Fitting a minibinder to an archaeal YbhB/YbcL protein

How can a rigid helix grip a surface made mostly of loops? This site, on an archaeal Raf kinase inhibitor-like protein of the YbhB/YbcL family, mixes proline rings and a tryptophan with exposed backbone and charged side chains. A binder must cover the nonpolar patches while compensating any polar group it strips of water. All structures and binding effects here are computed estimates that experiments would have to confirm.

Target sequence: MKLEAPDLADKSGFMKKEYTVDGADVSPELTWSDVPAGTKSFALWVHDPDAPDPKKPLRDWKHWIIVNIPATARKIPKGGTIGEEIPNDGGGKEYGGPSPPIGVHRYFFKLYALNVDKLAGVTKDTFMKKVEPYKIAEAEIMAKYGRK

Starting binder: DKEKEKEIKELDKFQEELFKIIKKDPSKETIRKLLKIFKKKAKKFPYQPERLIQIEEILEMHLP

The predicted pose of the binder on its target:
Amino acid sequence: MKLEAPDLADKSGFMKKEYTVDGADVSPELTWSDVPAGTKSFALWVHDPDAPDPKKPLRDWKHWIIVNIPATARKIPKGGTIGEEIPNDGGGKEYGGPSPPIGVHRYFFKLYALNVDKLAGVTKDTFMKKVEPYKIAEAEIMAKYGRK
Amino acid sequence: DKEKEKEIKELDKFQEELFKIIKKDPSKETIRKLLKIFKKKAKKFPYQPERLIQIEEILEMHLP
Repeated sequence: MKLEAPDLADKSGFMKKEYTVDGADVSPELTWSDVPAGTKSFALWVHDPDAPDPKKPLRDWKHWIIVNIPATARKIPKGGTIGEEIPNDGGGKEYGGPSPPIGVHRYFFKLYALNVDKLAGVTKDTFMKKVEPYKIAEAEIMAKYGRK
Repeated sequence: DKEKEKEIKELDKFQEELFKIIKKDPSKETIRKLLKIFKKKAKKFPYQPERLIQIEEILEMHLP
């Protein structure tokens, strides 16, 4: 399975300002392909393991969490949503872009193909525990972002 | 959005002042005072919830 976000980052792998709090804070377009047979749904999360400081990380900041993406889906449009967004660390359900106070952080966009139609009762803290039993493929992209 | 851009610039200045003080390795009492000042001023930055939480976490690293 392959995950792509062709407009997310510049040539050096830094996230474009548009997708961050320093710009429009809009979700990037995501596309995927090579979906395995038996896929019944997808789950996505966007997370930063380098918060608050990559030299002294304390937590894995959840920027965006989506479950129950239809098995027929191959795209999340820019600024759009699909499936069921759940509460993240930004205080809501919507995409919240990078806003690191210090250092250059890594922002992982990770897609899972699942052999179940629907997950129930998923939270930001149980996401992996709920996904792992049904995972049949995964794909990942990473963009960096830092202030100054 | 001019209001958000102004807010970012103001928070940049405030954060720079905080980090200059922290760099001097101040007492725990000073860190607690900085946390109180930060929490009051943080209400002025509604567009920066992630950044504010992470700045607070950095300040709290200097407490036992």

The 64-residue binder meets the target through helices 1 and 3. Mutations always name binder residues. Each mutant is made from, and compared with, the reference: the best design so far, initially the starting binder.

Does P46K/E50Q/M61E make the binder stick better in the model? Prediction: yes, binding improves. On helix 3, binder Q50 keeps the glutamate's packing against target W61 and S99 and its hydrogen bond to the S99 backbone, adding one to the target G97 backbone. An amide can donate hydrogen bonds, which a carboxylate cannot. Further along, binder E61 gives up methionine's contact with target P52 but forms a salt bridge with target K56. Binder loop position 46 makes no lasting contact either way. The new polar interactions plausibly outweigh some lost proline packing, though neither is tested alone. This mutant becomes the reference.

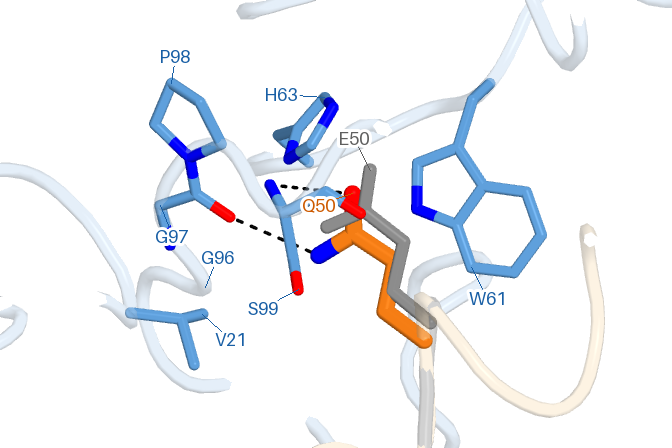
E50Q beside target W61, G97 and S99, with the old side chain gray, the new one orange and target residues blue. Here and below, any dashes link polar atoms that lie close in one sampled model; the text follows the consensus of the predictions, so the two can differ.

Which way does F19K/E57K/E61K shift modelled affinity? Prediction: steeply downward, with no reliable bound structure. In the reference, F19 on helix 1 rests against target I102, while binder E57 and E61 pair with target R59 and K56. Lysines would remove the aromatic contact and turn attraction into repulsion.

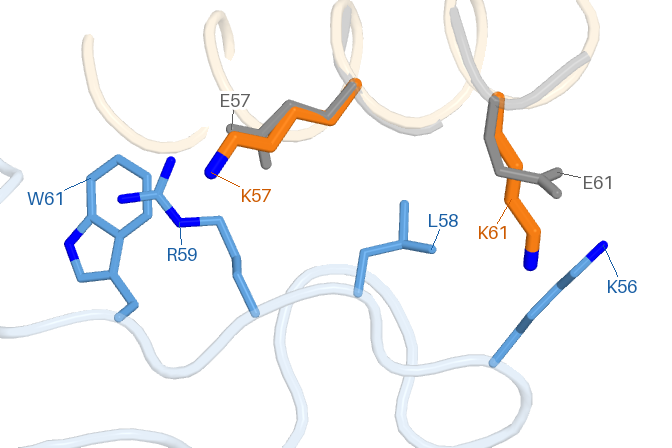
E57K and E61K laid onto the earlier pose, near target K56 and R59.

What verdict would you give E57H? Prediction: strongly unfavourable; binding falls and the model cannot place the binder with confidence. Histidine is mostly neutral and cannot reproduce the salt bridge to target R59. As the only mutation, it suggests that the acid at binder position 57 matters greatly.

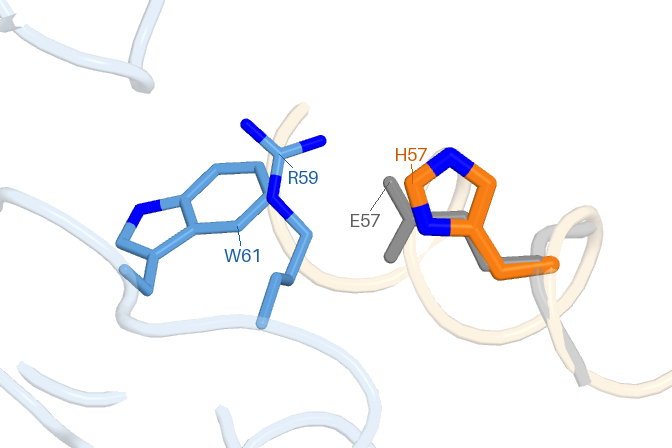
E57H near target R59 and W61.

Can E61D out-bind the reference in the model? Prediction: yes, it can. Aspartate keeps the salt bridge with target K56 and the contact with target L58, though it no longer packs against the lysine. Binder R51 now also touches target S99, and binder I55 touches target P101. The shorter acid may hold its partner with less flexibility while letting helix 3 settle. E61D joins the reference.

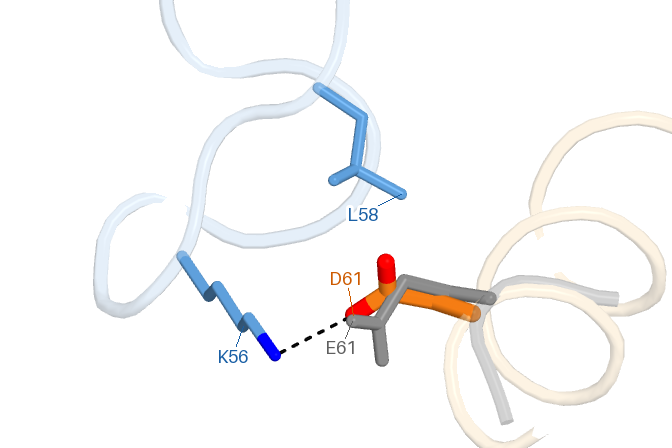
E61D beside target K56 and L58.

Does D12Q tighten modelled binding? Prediction: no, binding is far worse, with no dependable pose. On helix 1, binder D12 forms a salt bridge with target R147 in the starting design but only grazes it in the reference. Losing the charge may matter, but so faint a contact does not explain so large an effect.

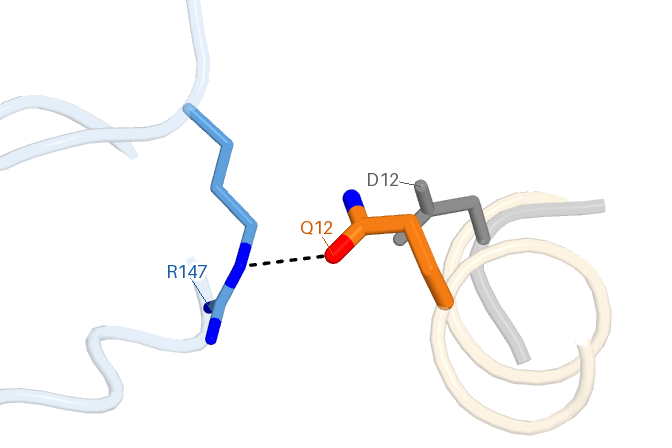
D12Q near target R147.

Predict how K4R/R51Y/I55V shifts affinity. Prediction: sharply downward, leaving the binding mode uncertain. In the reference, K4 on helix 1 hydrogen-bonds to the backbone of target V21 and G23, and binder R51 and I55 lie against target P101. Arginine alters the donor geometry, tyrosine brings a rigid ring and valine shortens the reach; any could be responsible.

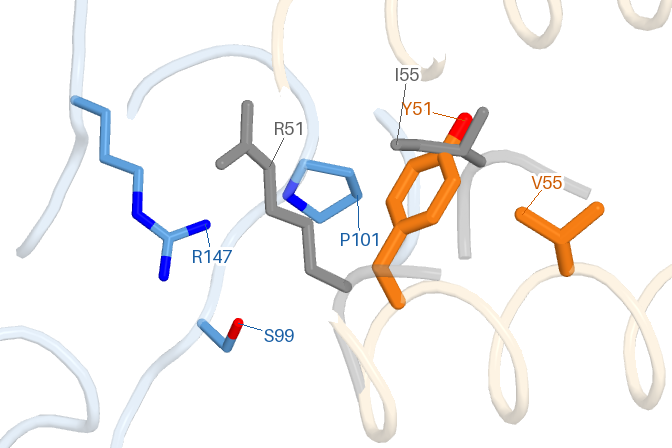
R51Y and I55V near target S99, P101 and R147.

How would you judge Q15F/Q50F/E57K? Prediction: very unfavourable for binding, and no convincing complex emerges. Binder Q15, on helix 1, hydrogen-bonds to the target P101 backbone, as binder Q50 does to target G97 and S99. Phenylalanine side chains cannot make these bonds, and the acid facing target R59 is lost too.

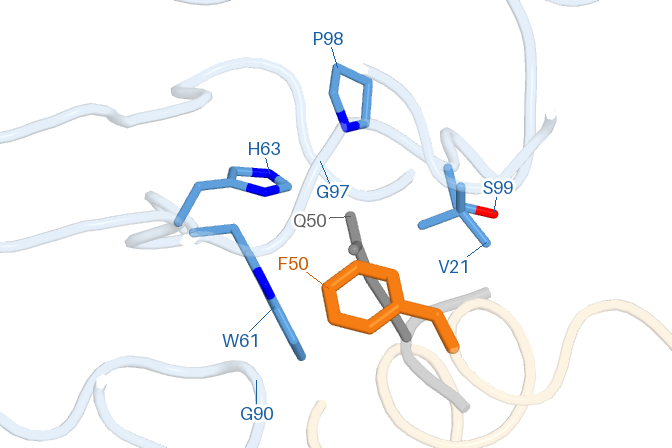
Q50F among target W61, H63, G97 and S99.

Can I8Y/Q15M/Q48K beat the reference? Prediction: no, its binding falls far short, without a trustworthy pose. Binder I8 on helix 1 and Q48 in a loop only brush target D22 and R147, respectively. Methionine cannot replace the hydrogen bond from binder Q15 to target P101, although added bulk at position 8 or positive charge at 48 could also hurt.

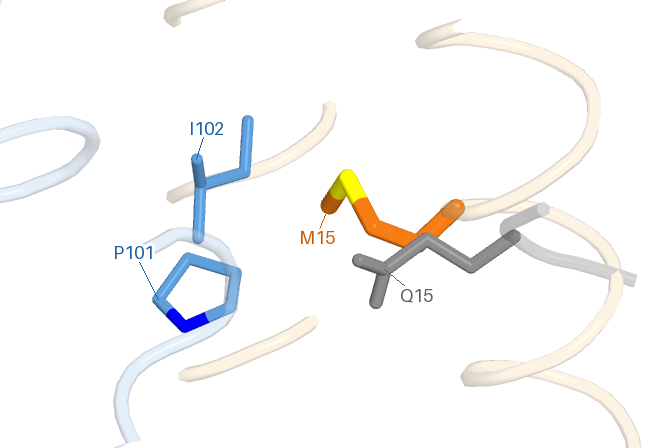
Q15M beside target P101 and I102.

Would I8V/R51E/D61Y improve the modelled grip? Prediction: no, binding is much weaker and the placement unresolved. Binder R51 sits near the like-charged target R147, so an acid looks attractive. Yet the arginine also packs against target S99 and P101, and tyrosine removes the bridge to target K56. With the marginal binder I8 trimmed as well, the charge reversal cannot be judged separately.

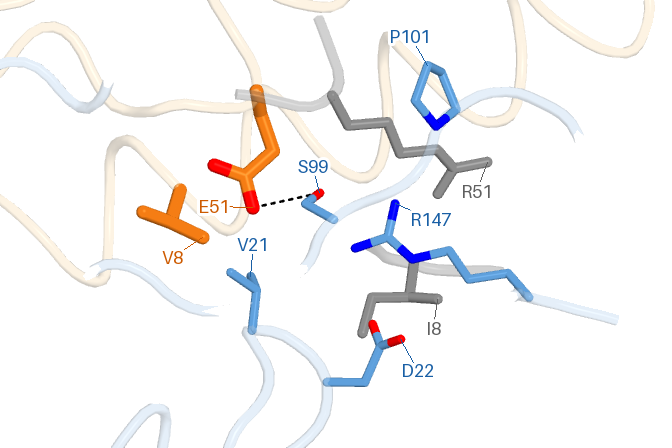
R51E and I8V with target D22, S99, P101 and R147.

In which direction does Q15R/Q48V/E57K move affinity? Prediction: far downward, with no credible docking. Valine replaces a residue that hardly meets the target, and arginine replaces the amide bonded to target P101. Lysine facing target R59 is a likely culprit, given the result for E57H.

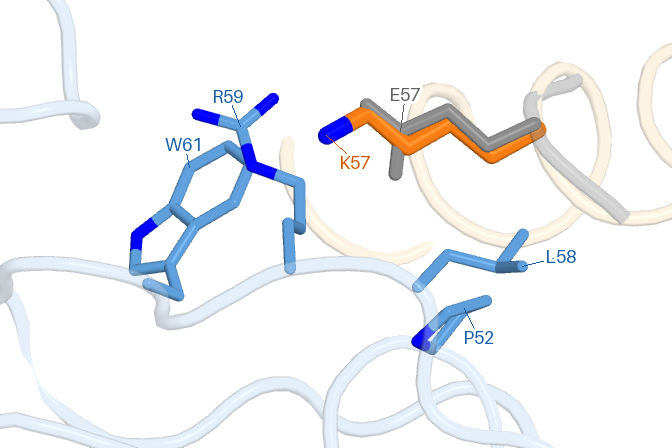
E57K laid onto the earlier pose, near target P52, R59 and W61.

What is your verdict on Q50I/I53L/I58L? Prediction: strongly unfavourable; binding drops, although the binder still docks. The new helix 3 leucines keep the isoleucines' contacts, position 53 with target W61 and position 58 with target P52. Binder I50 packs against target W61, H63, G96 and S99 but loses the backbone hydrogen bonds, and binder Q54 leaves target P52. Extra nonpolar contact seems a poor exchange for satisfying the loop's backbone.

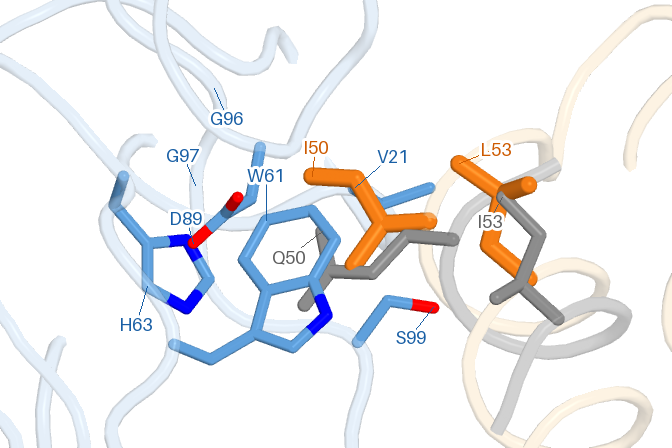
Q50I and I53L near target W61, H63, G96 and S99.

Could D12R/Q48M/R51H bind more tightly than the reference? Prediction: no, it falls short. Binder R12 gains a salt bridge with target D22 and a hydrogen bond to the target P100 backbone, but presses against the positive target R147. Binder M48 reaches target V21. Binder H51 hydrogen-bonds to target S99 and stays on P101 while leaving R147, and binder I55 loses target P101. Repulsion and lost packing may outweigh the gains.

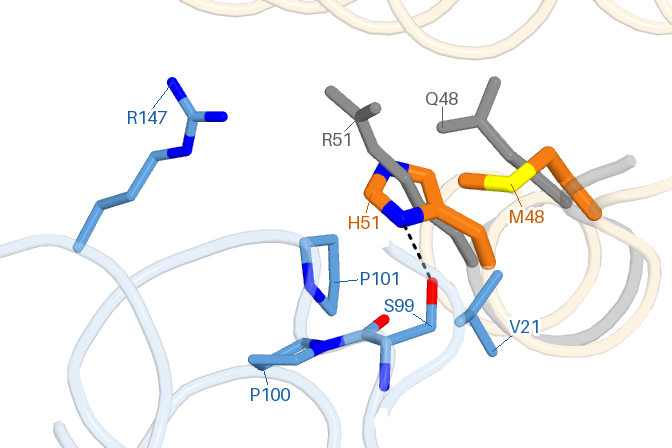
R51H and Q48M near target V21, S99 and P101.

Does I8R/Q54V/I58P help the binder hold on? Prediction: no, binding is far poorer and no clear pose remains. Binder Q54 spans target P52, W61 and P101, probably beyond valine's reach. Proline replaces the isoleucine touching target P52 and, lacking a backbone NH, may disrupt helix 3. The effect of arginine near target D22 cannot be separated out.

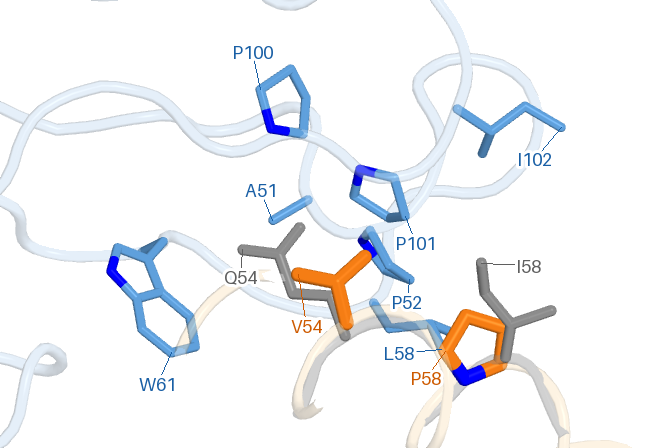
Q54V and I58P laid onto the earlier pose, near target P52, W61 and P101.

Predict the effect of I53L/E57K/I58A on affinity. Prediction: a large drop, with the binder shifting position. Binder L53 keeps target W61 and adds G90, while binder A58 trades target P52 for P101. Binder K57 lies against target W61 without a salt bridge, and binder D61 takes up target R59. Binder K4 loses its backbone hydrogen bonds, and binder Q50 leaves target W61. The move may restore a charge pair at the expense of other anchors.

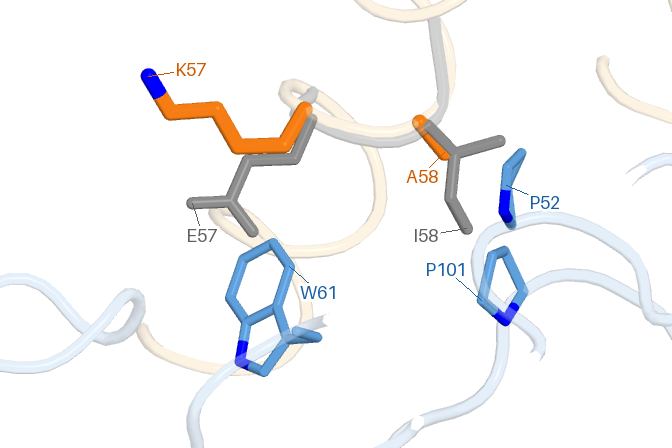
I58A and E57K near target P52, W61 and P101, with the old binder laid onto the new pose.

How would you rate Q50H/R51D/I58K? Prediction: highly unfavourable for binding, with the complex poorly defined. Histidine may not match glutamine's geometry toward target G97 and S99, aspartate lacks arginine's reach over target P101, and lysine puts a charge against target P52. Their shares in the loss are unknown.

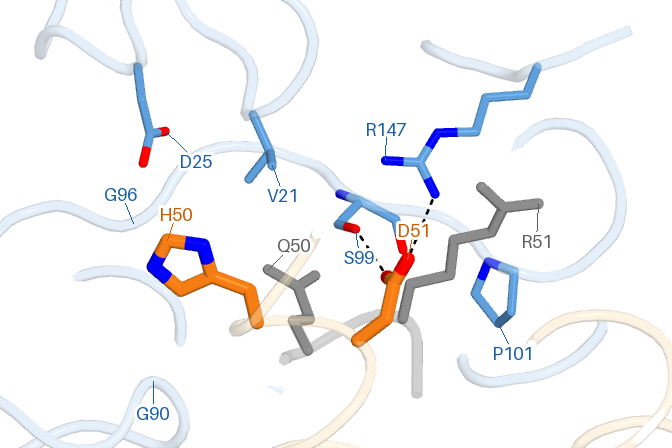
Q50H and R51D near target G96, S99, P101 and R147.

Can Q50L/R51L/D61L outdo the reference? Prediction: no, it binds far more weakly and finds no assured pose. Leucine suits helices, but here it removes the hydrogen bonds to target G97 and S99, the long side chain reaching target R147 and the bridge to target K56. Hydrophobic surface apparently cannot replace them all.

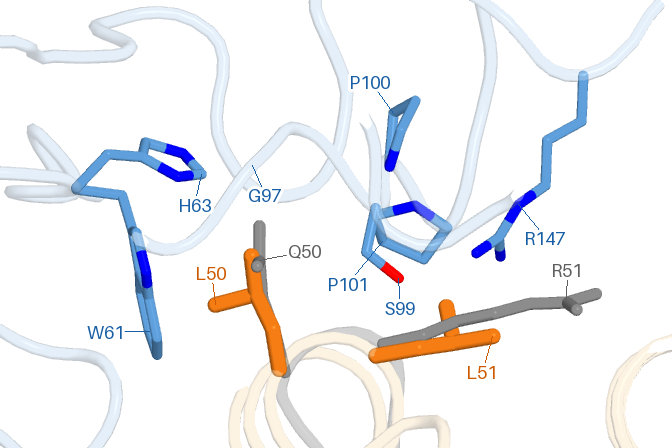
Q50L and R51L near target W61, S99, P101 and R147.

Is the modelled binder stickier with Q15K/I58T/D61Y? Prediction: no, binding is much worse and its orientation doubtful. Lysine replaces the amide at target P101, threonine offers target P52 less nonpolar surface, and tyrosine cannot form a salt bridge with target K56. All could contribute.

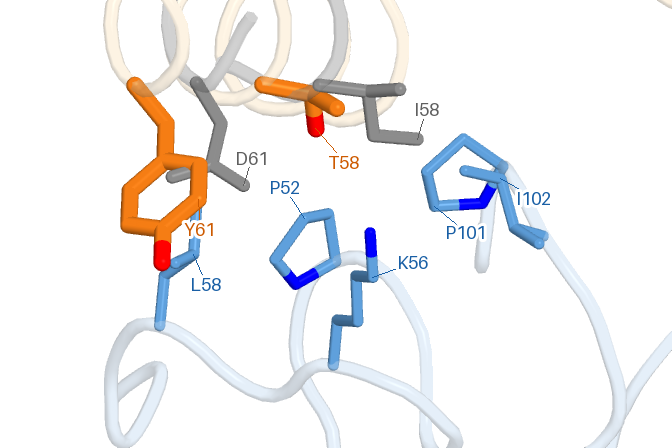
D61Y and I58T near target P52, K56 and L58.

Which way does P26S/Q54M/E57D move affinity? Prediction: upward; affinity likely rises. Binder M54 retains glutamine's contacts with target P52, W61 and P101 and adds A51, suggesting that a flexible nonpolar chain suits this hollow. Binder D57 keeps the bridge to target R59 and also touches P52. Binder loop position 26 has no persistent contact before or after. Binder D61 gains packing on target K56, while binder R51 loses target S99 and binder I55 loses target P101. No single mutation can be credited, and all three are kept.

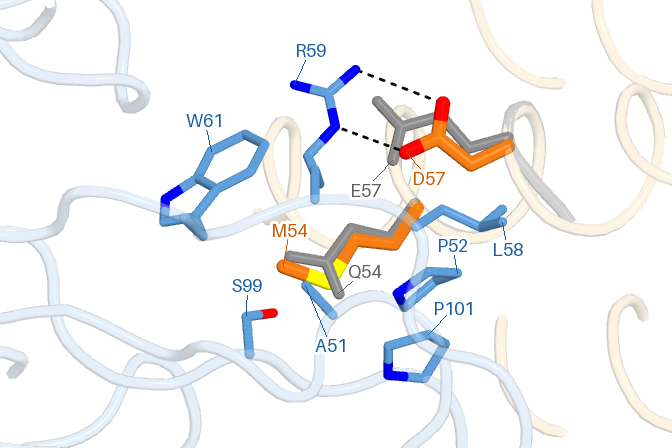
Q54M and E57D among target A51, P52, R59, W61 and P101.

This mutant is the best design overall, predicted to bind far better than the start through a confidently modelled interface. It carries P26S/P46K/E50Q/Q54M/E57D/M61D.

Final binder: DKEKEKEIKELDKFQEELFKIIKKDSSKETIRKLLKIFKKKAKKFKYQPQRLIMIEDILEDHLP

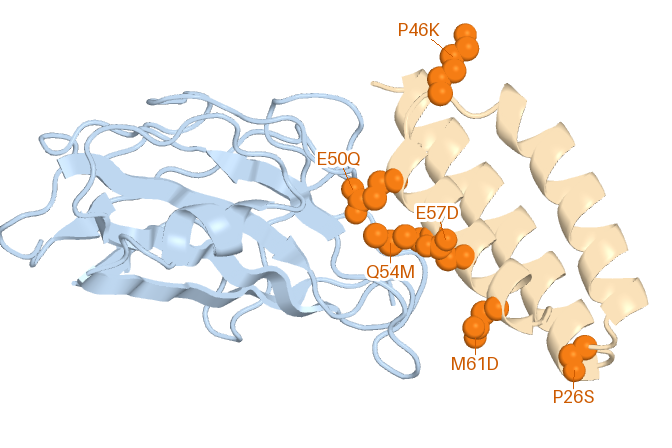
The final complex, with the target pale blue, the binder pale orange and side chains that differ from the start as orange spheres.

What does this target want? The predictions favour acids at binder positions 57 and 61, facing target R59 and K56, with aspartate at both in the best design. They favour glutamine at binder position 50 for the target G97 and S99 backbone, and methionine at 54, flanked by I53 and I58, to cover the target's tryptophan and prolines. Binder K4, Q15, F19 and R51 complete the interface with backbone hydrogen bonds and packing, though none is tested alone.

The predictions argue against losing the acid at binder position 57 or neutralising binder D12, each damaging by itself. More tentatively, since the evidence comes from combined mutations, they disfavour replacing backbone-binding glutamines or binder D61 with hydrophobic residues, shortening the side chain at 54 and putting proline in helix 3.